# Side-chain requirements of a minibinder against a YtkA-like domain

The target was a YtkA-like domain-containing protein from an Acidobacteriaceae bacterium, and the sequence used may represent only one of its domains.

Target sequence: MKALALLLCAAGILIFQEREGNFVIRFEPKAVLQANAPIPFQITVQDALQKPLIQATVSLQIETADHKDVRVYKAPAIGDGTYMAKPVFPVSGEWNVYVEVHRGGAMTGRTMQFNIPESAAP

The site centred on the target strand running from D69 to K74, where the hydrophobic V70 and V72 lie among charged residues. It also took in the preceding loop (A65 to K68), neighbouring strand residues such as Q61, E63 and E100, and a loop carrying F16, Q17 and E18. The binder was a 73-residue miniprotein.

Starting binder sequence: MDGAELIESRLVRIGGRDYILELYLGQDQDGEDWVYIRLLPADAPEPSDDSIVYSRAVYLEDADRVVRELLAQ

Here is the predicted structure of the unmutated complex.
């Protein structure tokens, strides 16, 4: 009990931090990448046992590669461990897309880069 | 910063080093507030992949807690 109480004091500080969930996150756009239009991103999440991770809280963040523009979106569940966010990229260029998944005090994040082309002309 | 408004920029000391703490406020598609939290070295405050020491966006109800946890390191 006393050794456990000492560990709980240190663990009490650690309990306020989210732990690594080791979730497997895959995400991709489901429409042609373009500026100034909602682009659906399908996000598929599995636990470490490769089972669909349902009832998670999922967010998607876009940030320019020069770190001068950031937008955050919720990704509501659309079924069976799949989530959907519809970011709008206000300008062309290189963007970092970061997906963060939370469930039960555990968290995993994943970033991918996407190039948003200039308008479809010429 | 586009897409969010700088609401706080101050010098902080973490683990014996000085940083600039920046907080940016924005809204999601449902109008819910989020805060983007960023740390930069006090001696090189230009944001870059090499100079951003920490960045995280959290919804407003969690922002104070996350900043306190960050500063307590």
């Amino acid at each position: 009990m006393k050794a456990l109480a000492l560990l709980l004091c240190a663990a009490g500080i650690l309990i306020f931090q989210e732990r690594e969930g080791n979730f497997v996150i895959r995400f991709e756009p489901k429409a042609v990448l373009q500026a100034n239009a909602p682009i659906p991103f399908q996000i598929t999440v599995q636990d470490a046992l490769q089972k669909p991770l349902i009832q998670a809280t999922v967010s998607l963040q876009i940030e320019t590669a020069d770190h001068k523009d950031v937008r955050v979106y919720k990704a509501p569940a659309i079924g069976d461990g799949t989530y959907m966010a519809k970011p709008v990229f206000p300008v062309s260029g290189e963007w970092n897309v970061y997906v963060e998944v939370h469930r039960g005090g555990a968290m995993t994040g994943r970033t991918m880069q996407f190039n948003i082309p200039e308008s479809a002309a010429p | 910063m586009d897409g969010a408004e700088l609401i706080e920029s101050r010098l902080v000391r973490i683990g014996g080093r000085d940083y600039i703490l920046e907080l940016y406020l924005g809204q999601d598609q449902d109008g819910e507030d989020w805060v983007y939290i960023r740390l930069l070295p006090a001696d090189a405050p230009e944001p870059s992949d090499d100079s951003i020491v920490y960045s995280r966006a959290v919804y407003l109800e969690d922002a104070d807690r996350v900043v306190r946890e960050l500063l307590a390191q």

All structures and binding outcomes described here were computed, and none was measured. Each design was made from, and compared with, the current lead, which was initially the starting sequence.

## The H67 loop and the flanking polar contacts

The first design, I52V, shortened a binder loop residue that rested against the target's H67. Given this edit, predicted binding dropped. No reliable bound arrangement emerged, but valine has one carbon fewer than isoleucine and may have fallen short of the histidine ring.

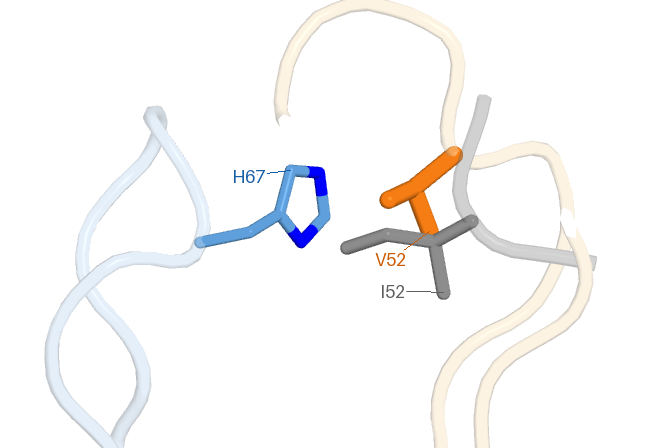
I52V beside the target's H67, with the old side chain in gray, the new one in orange and the target in blue. Each close-up shows one of several predicted models, with close polar atoms joined by dashes; the description keeps to bonds found in a majority of the models.

R56Y replaced an arginine on the binder's fourth strand that formed a salt bridge with the target's E18. This variant was predicted to bind less strongly. Its placement was uncertain, though a neutral tyrosine could not have preserved the ion pair.

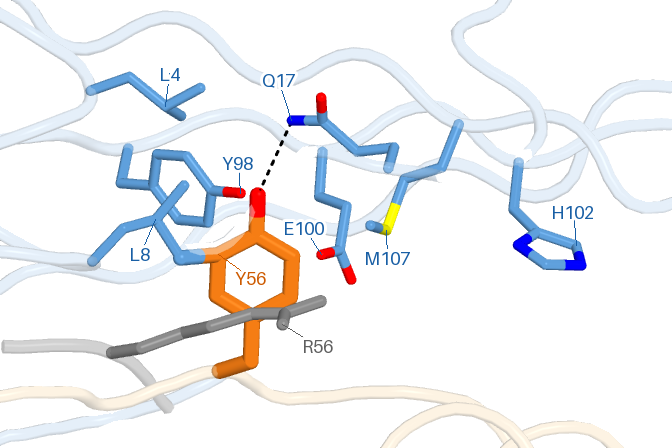
R56Y, with target residues including Q17, Y98, E100 and H102.

R56K exchanged the same partner of E18 for another positive residue. The edit made the binder a poorer partner in the model, again without a dependable pose. Charge alone therefore seemed insufficient, and the reach and broad hydrogen-bonding head of arginine, which both replacements lacked, may have mattered.

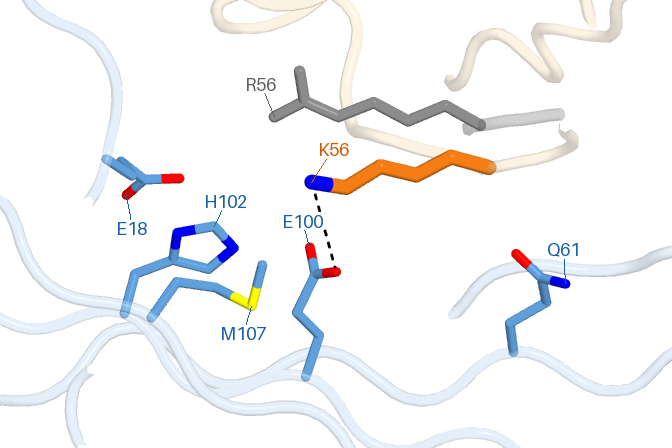
R56K, with the target's E18, Q61, E100, H102 and M107.

Q29A+I52V combined the shortening beside H67 with an edit to a binder loop glutamine, which lay against the target's Y73 and hydrogen-bonded to the backbone of K74. Computed binding fell, and the complex was poorly defined. Alanine cannot make that side-chain hydrogen bond, but I52V had been unfavourable alone, so the cost of Q29A remained unknown.

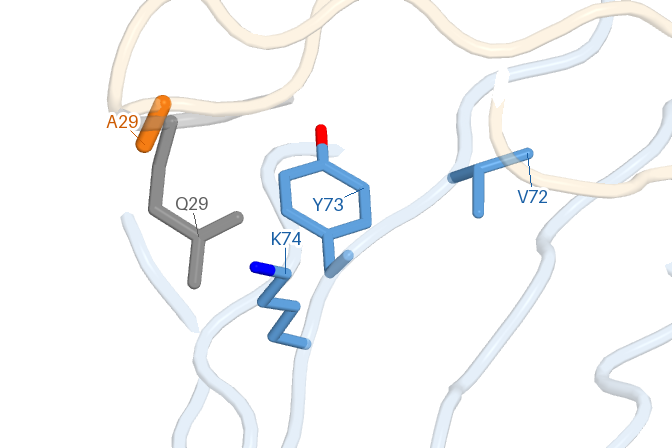
Q29A laid onto the earlier design's pose, near the target's V72, Y73 and K74.

S48H enlarged a binder loop serine that only grazed the target's H67. The variant was expected to bind more weakly, and could not be placed with confidence. So faint a contact explained little, although an imidazole ring might have crowded the loop.

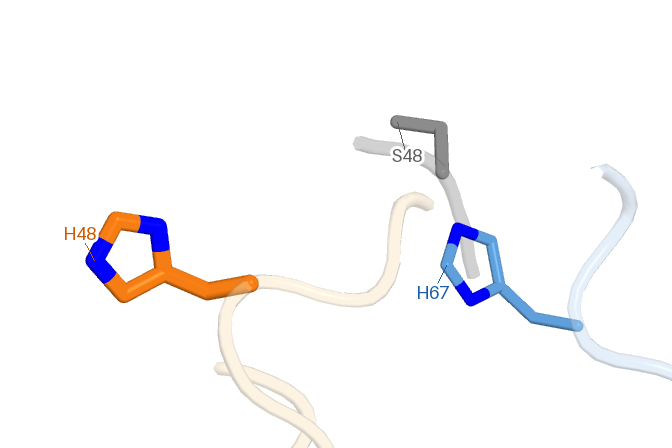
S48H laid onto the earlier design's pose, beside the target's H67.

## The strand face from V70 to K74

Y59G removed a side chain on the binder's fourth strand that leaned on the target's K74. The edit worsened predicted binding and left no settled pose. Losing the ring's contact with the lysine was a plausible cause, and glycine may also have loosened the strand.

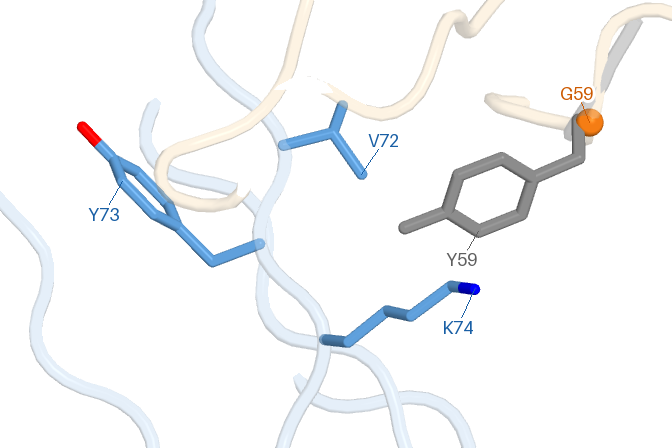
Y59G laid onto the earlier design's pose, with the target's V72, Y73 and K74.

Y36F+E69Q altered two regions of the binder. Y36, on the third strand, contacted the target's Q61 and V70 and hydrogen-bonded to E63, while E69, in the helix, merely brushed the target's F16. Modelled binding declined, with no trustworthy complex. Phenylalanine lacks the hydroxyl needed to bond with E63, a reasonable explanation, but the two edits were not separated.

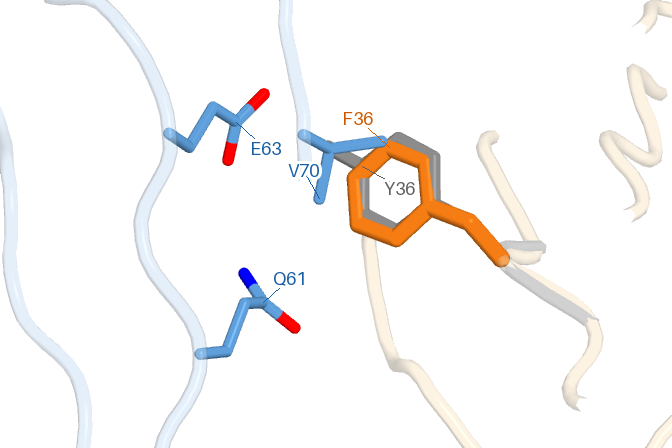
Y36F laid onto the earlier design's pose, with the target's Q61, E63 and V70.

R38H+Y59A changed a third-strand arginine that hydrogen-bonded to the backbone of the target's H67, together with the tyrosine beside K74. The variant was predicted to bind less well, and its position was unresolved. Histidine may have been too short to reach the backbone, and alanine, like glycine, offered no ring to K74. Either loss could have been responsible.

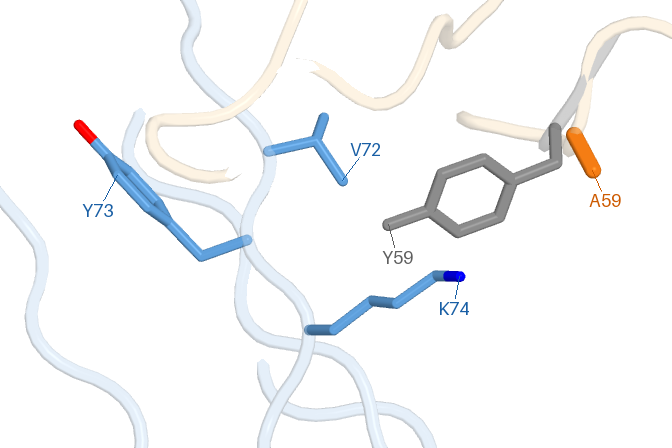
Y59A laid onto the earlier design's pose, near the target's V72, Y73 and K74.

E32I+S48T replaced a third-strand glutamate that formed a salt bridge with the target's K74, along with the serine at the fringe of H67. Together the edits made the binder worse in the prediction, which gave no firm pose. Isoleucine cannot pair with a lysine's charge, although threonine at position 48 may also have contributed. The starting sequence remained the current lead.

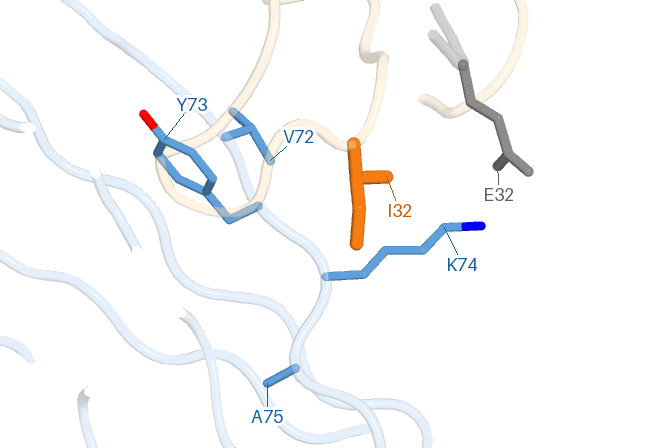
E32I laid onto the earlier design's pose, with target residues V72 to A75.

G26L added a side chain to the binder's second strand, where glycine had made no consistent contact with the target. Predicted binding rose sharply, and this design became the current lead. L26 lay across the target's V70, R71 and V72, probably filling an empty space over the valines with hydrophobic surface. Nearby contacts shifted as well. The binder's D28 now met V72 and formed a salt bridge with K74, and D30 settled against K74, while W34 lost contact with R71 and Y59 with K74. The leucine thus appeared to reseat the binder along the strand.

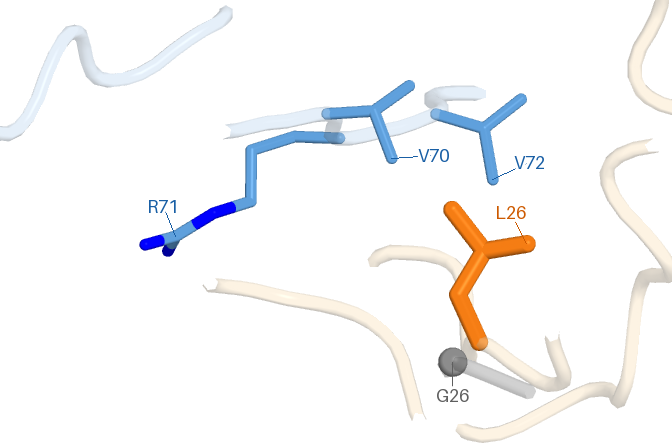
G26L, with the target's V70, R71 and V72.

## The binder's N-terminus and second strand

D2E+D49A edited two acidic loop residues. The binder's D2 made backbone-to-backbone hydrogen bonds with the target's K68 and V70 and rested on D69, close to its like charge. D49 had hydrogen-bonded to H67 in the starting design but now only skimmed A65 and H67. The variant was predicted to bind more strongly and became the current lead. E2 kept the backbone bonds and the D69 contact without the close approach of charges, while A49 remained marginal. The longer glutamate may have eased repulsion, though neither edit could be credited alone.

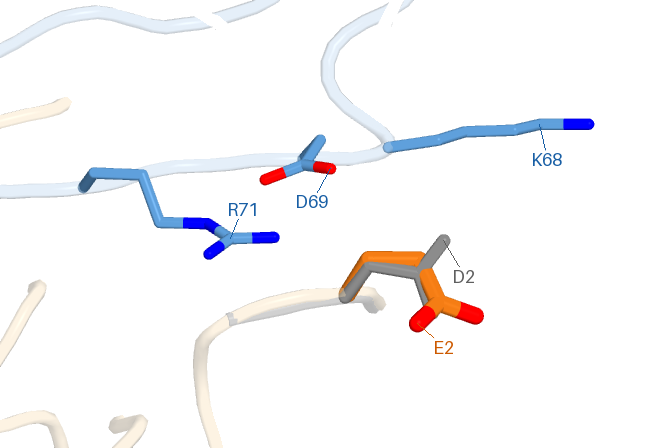
D2E, with the target's K68, D69 and R71.

D28I replaced the second-strand aspartate that touched the target's V72 and K74 and formed a salt bridge with the latter. The edit made expected binding far worse, and no credible pose remained. Isoleucine might have suited the valine, but it gave up the charge pairing with K74, which was probably the more valuable interaction.

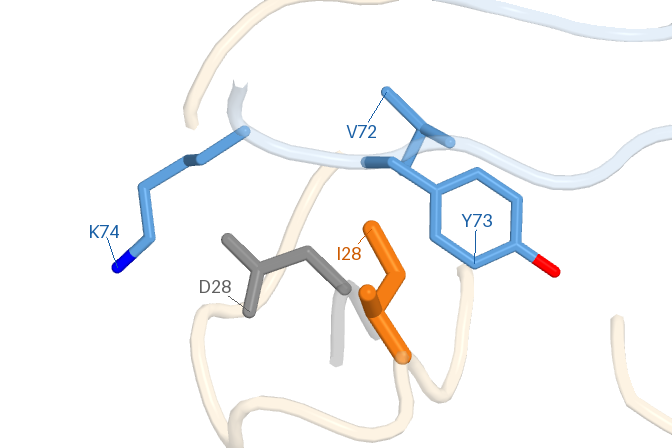
D28I laid onto the earlier design's pose, with the target's V72, Y73 and K74.

G3L placed a side chain on a glycine in the binder's N-terminal loop that lay just within reach of the target's D69, V70 and R71. Computed binding dropped steeply, leaving the complex ill defined. The position may have lacked room, or glycine's flexibility may have been needed for residue 2 to pair with the target backbone.

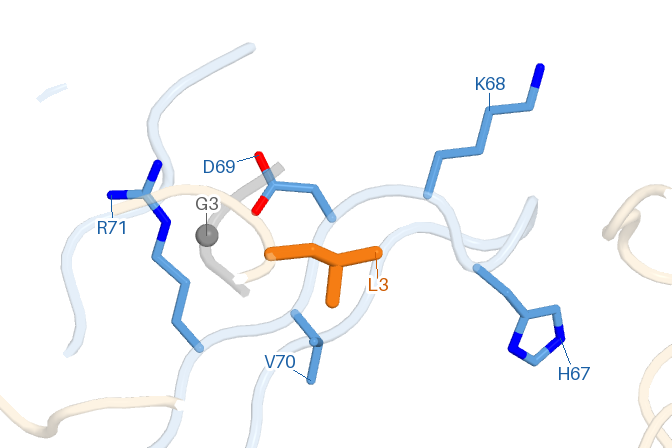
G3L, with target residues H67 to R71.

E2N removed the charge from the binder residue that bonded to the backbone of K68 and V70 and lay against the target's D69. This variant was expected to bind more strongly, and it became the current lead. N2 retained all of those contacts, so the gain probably came from placing a neutral amide beside an acidic residue. This agreed with the earlier suggestion of repulsion at this position.

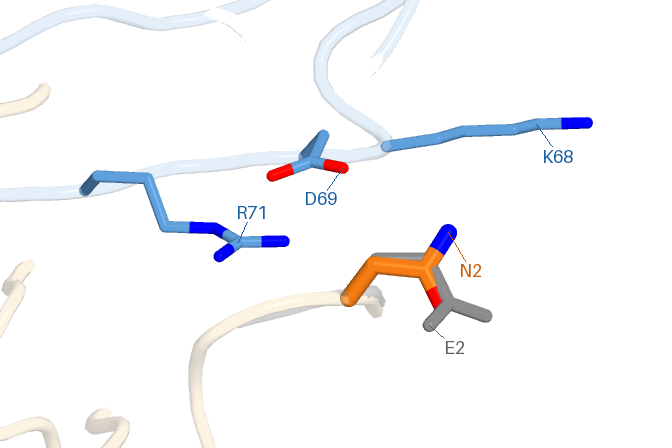
E2N, with the target's K68, D69 and R71.

D28Y put an aromatic ring in place of the aspartate that contacted the target's V72 and paired with K74. The edit made the binder much worse in the model, and it could not be positioned reliably. As with isoleucine, a larger, uncharged side chain apparently could not make up for the salt bridge.

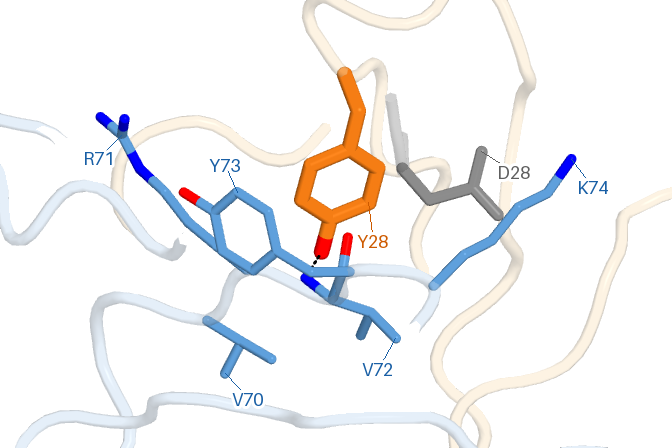
D28Y, with target residues V70 to K74.

G3I+D28Y joined that edit of the K74 partner to a branched residue at the glycine bordering D69 to R71. Predicted binding fell heavily, with no convincing bound arrangement. D28Y alone had produced a large loss, so the design said little about isoleucine at position 3.

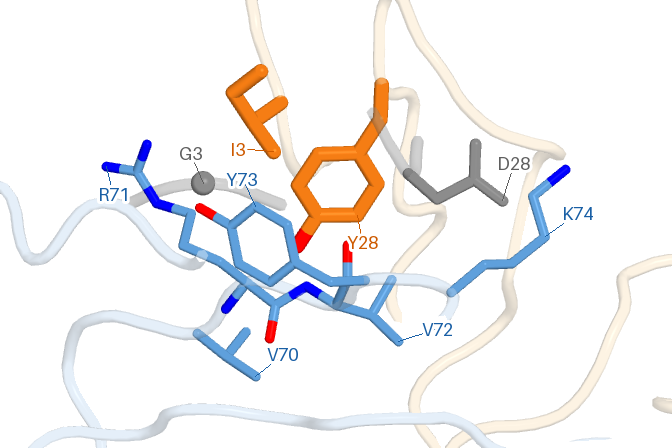
G3I+D28Y laid onto the earlier design's pose, with target residues V70 to K74.

M1L+L11I changed the binder's first residue, which lay along the target's K68, D69 and V70, and a first-strand leucine with no persistent target contact. The variant was predicted to bind less strongly. L1 touched the same residues and I11 stayed clear of the target, so the contacts did not explain the loss. Methionine's flexibility or the binder's internal packing could have been involved.

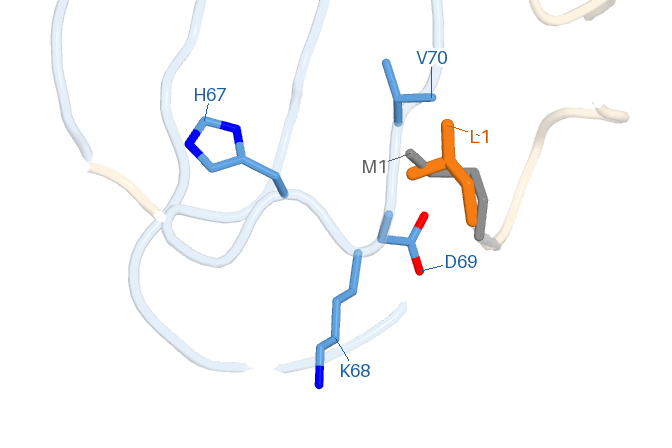
M1L, with the target's H67, K68, D69 and V70.

## The rim of the interface

D50E lengthened a binder loop aspartate that had no stable contact with the target. The edit weakened modelled binding. E50 likewise made no steady contact, but a backbone hydrogen bond that had by then formed between the binder's S48 and the target's H67 disappeared. The effect was therefore probably indirect, through a change in the loop's shape.

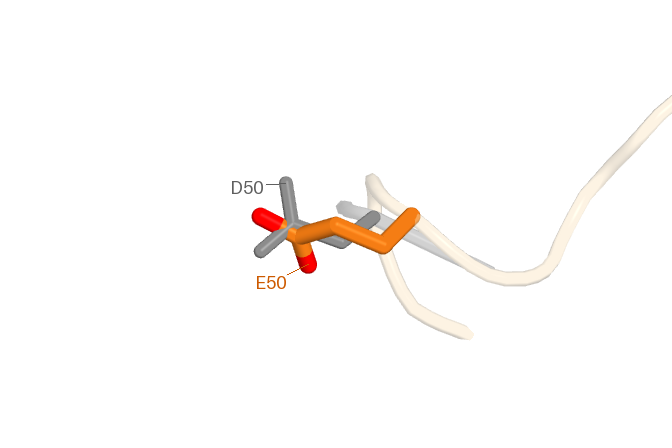
D50E, with no target residue close enough to be drawn.

E69L made a binder helix residue hydrophobic where, in the current lead, it rested against the target's Q17. Given this edit, expected binding dropped. L69 only grazed F16, and contacts were also lost between the binder's R56 and the target's E100, and between the binder's A57 and the target's V72. Glutamate may have suited this polar edge better and helped to keep the fourth strand in position.

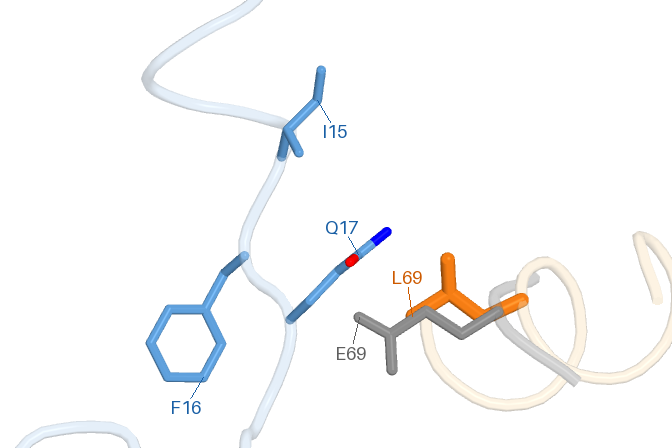
E69L, with the target's I15, F16 and Q17.

## The assembled interface

The best design overall was the one obtained with E2N, which differed from the start by D2N+G26L+D49A. It was predicted to bind far better than the starting sequence, through a confidently modelled interface.

Final binder sequence: MNGAELIESRLVRIGGRDYILELYLLQDQDGEDWVYIRLLPADAPEPSADSIVYSRAVYLEDADRVVRELLAQ

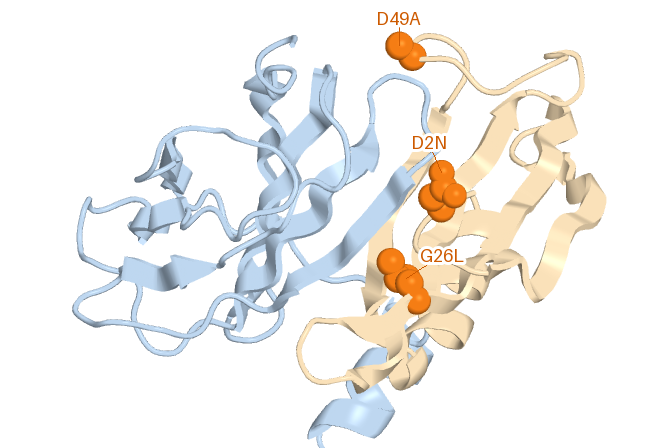
The whole final complex, with the target in pale blue, the binder in pale orange and the side chains that differ from the start as orange spheres.

## What the target wants from a binder

The predictions favoured hydrophobic cover for the target's V70 and V72, supplied by leucine at binder position 26 alongside W34 and Y36. They also favoured acidic side chains around the target's K74, where the binder's D28, D30 and E32 formed salt bridges and Q29 bonded to the backbone. The evidence was clearest for D28, whose replacement by isoleucine or tyrosine carried a large predicted cost.

At the other end of the strand, the preferred N-terminus paired with the backbone of K68 and V70, presented a neutral asparagine to D69 and kept glycine at position 3. The predictions also favoured arginine at binder position 56, which finally paired with the target's E18 and E100, isoleucine at 52 against H67, and glutamate at 69 against Q17. Support for the binder's M1, Q29, E32, Y36 and R38 was less direct, since they were edited only in combination.

The features to avoid, on these predictions, were a negative charge beside the target's D69, bulk at binder positions 3 and 48, and loss of acidic partners for K74. Removing Y59 was also unfavourable, although this was tested only while it still touched K74. Even conservative edits in the binder loop facing H67, such as I52V and D50E, lowered predicted binding.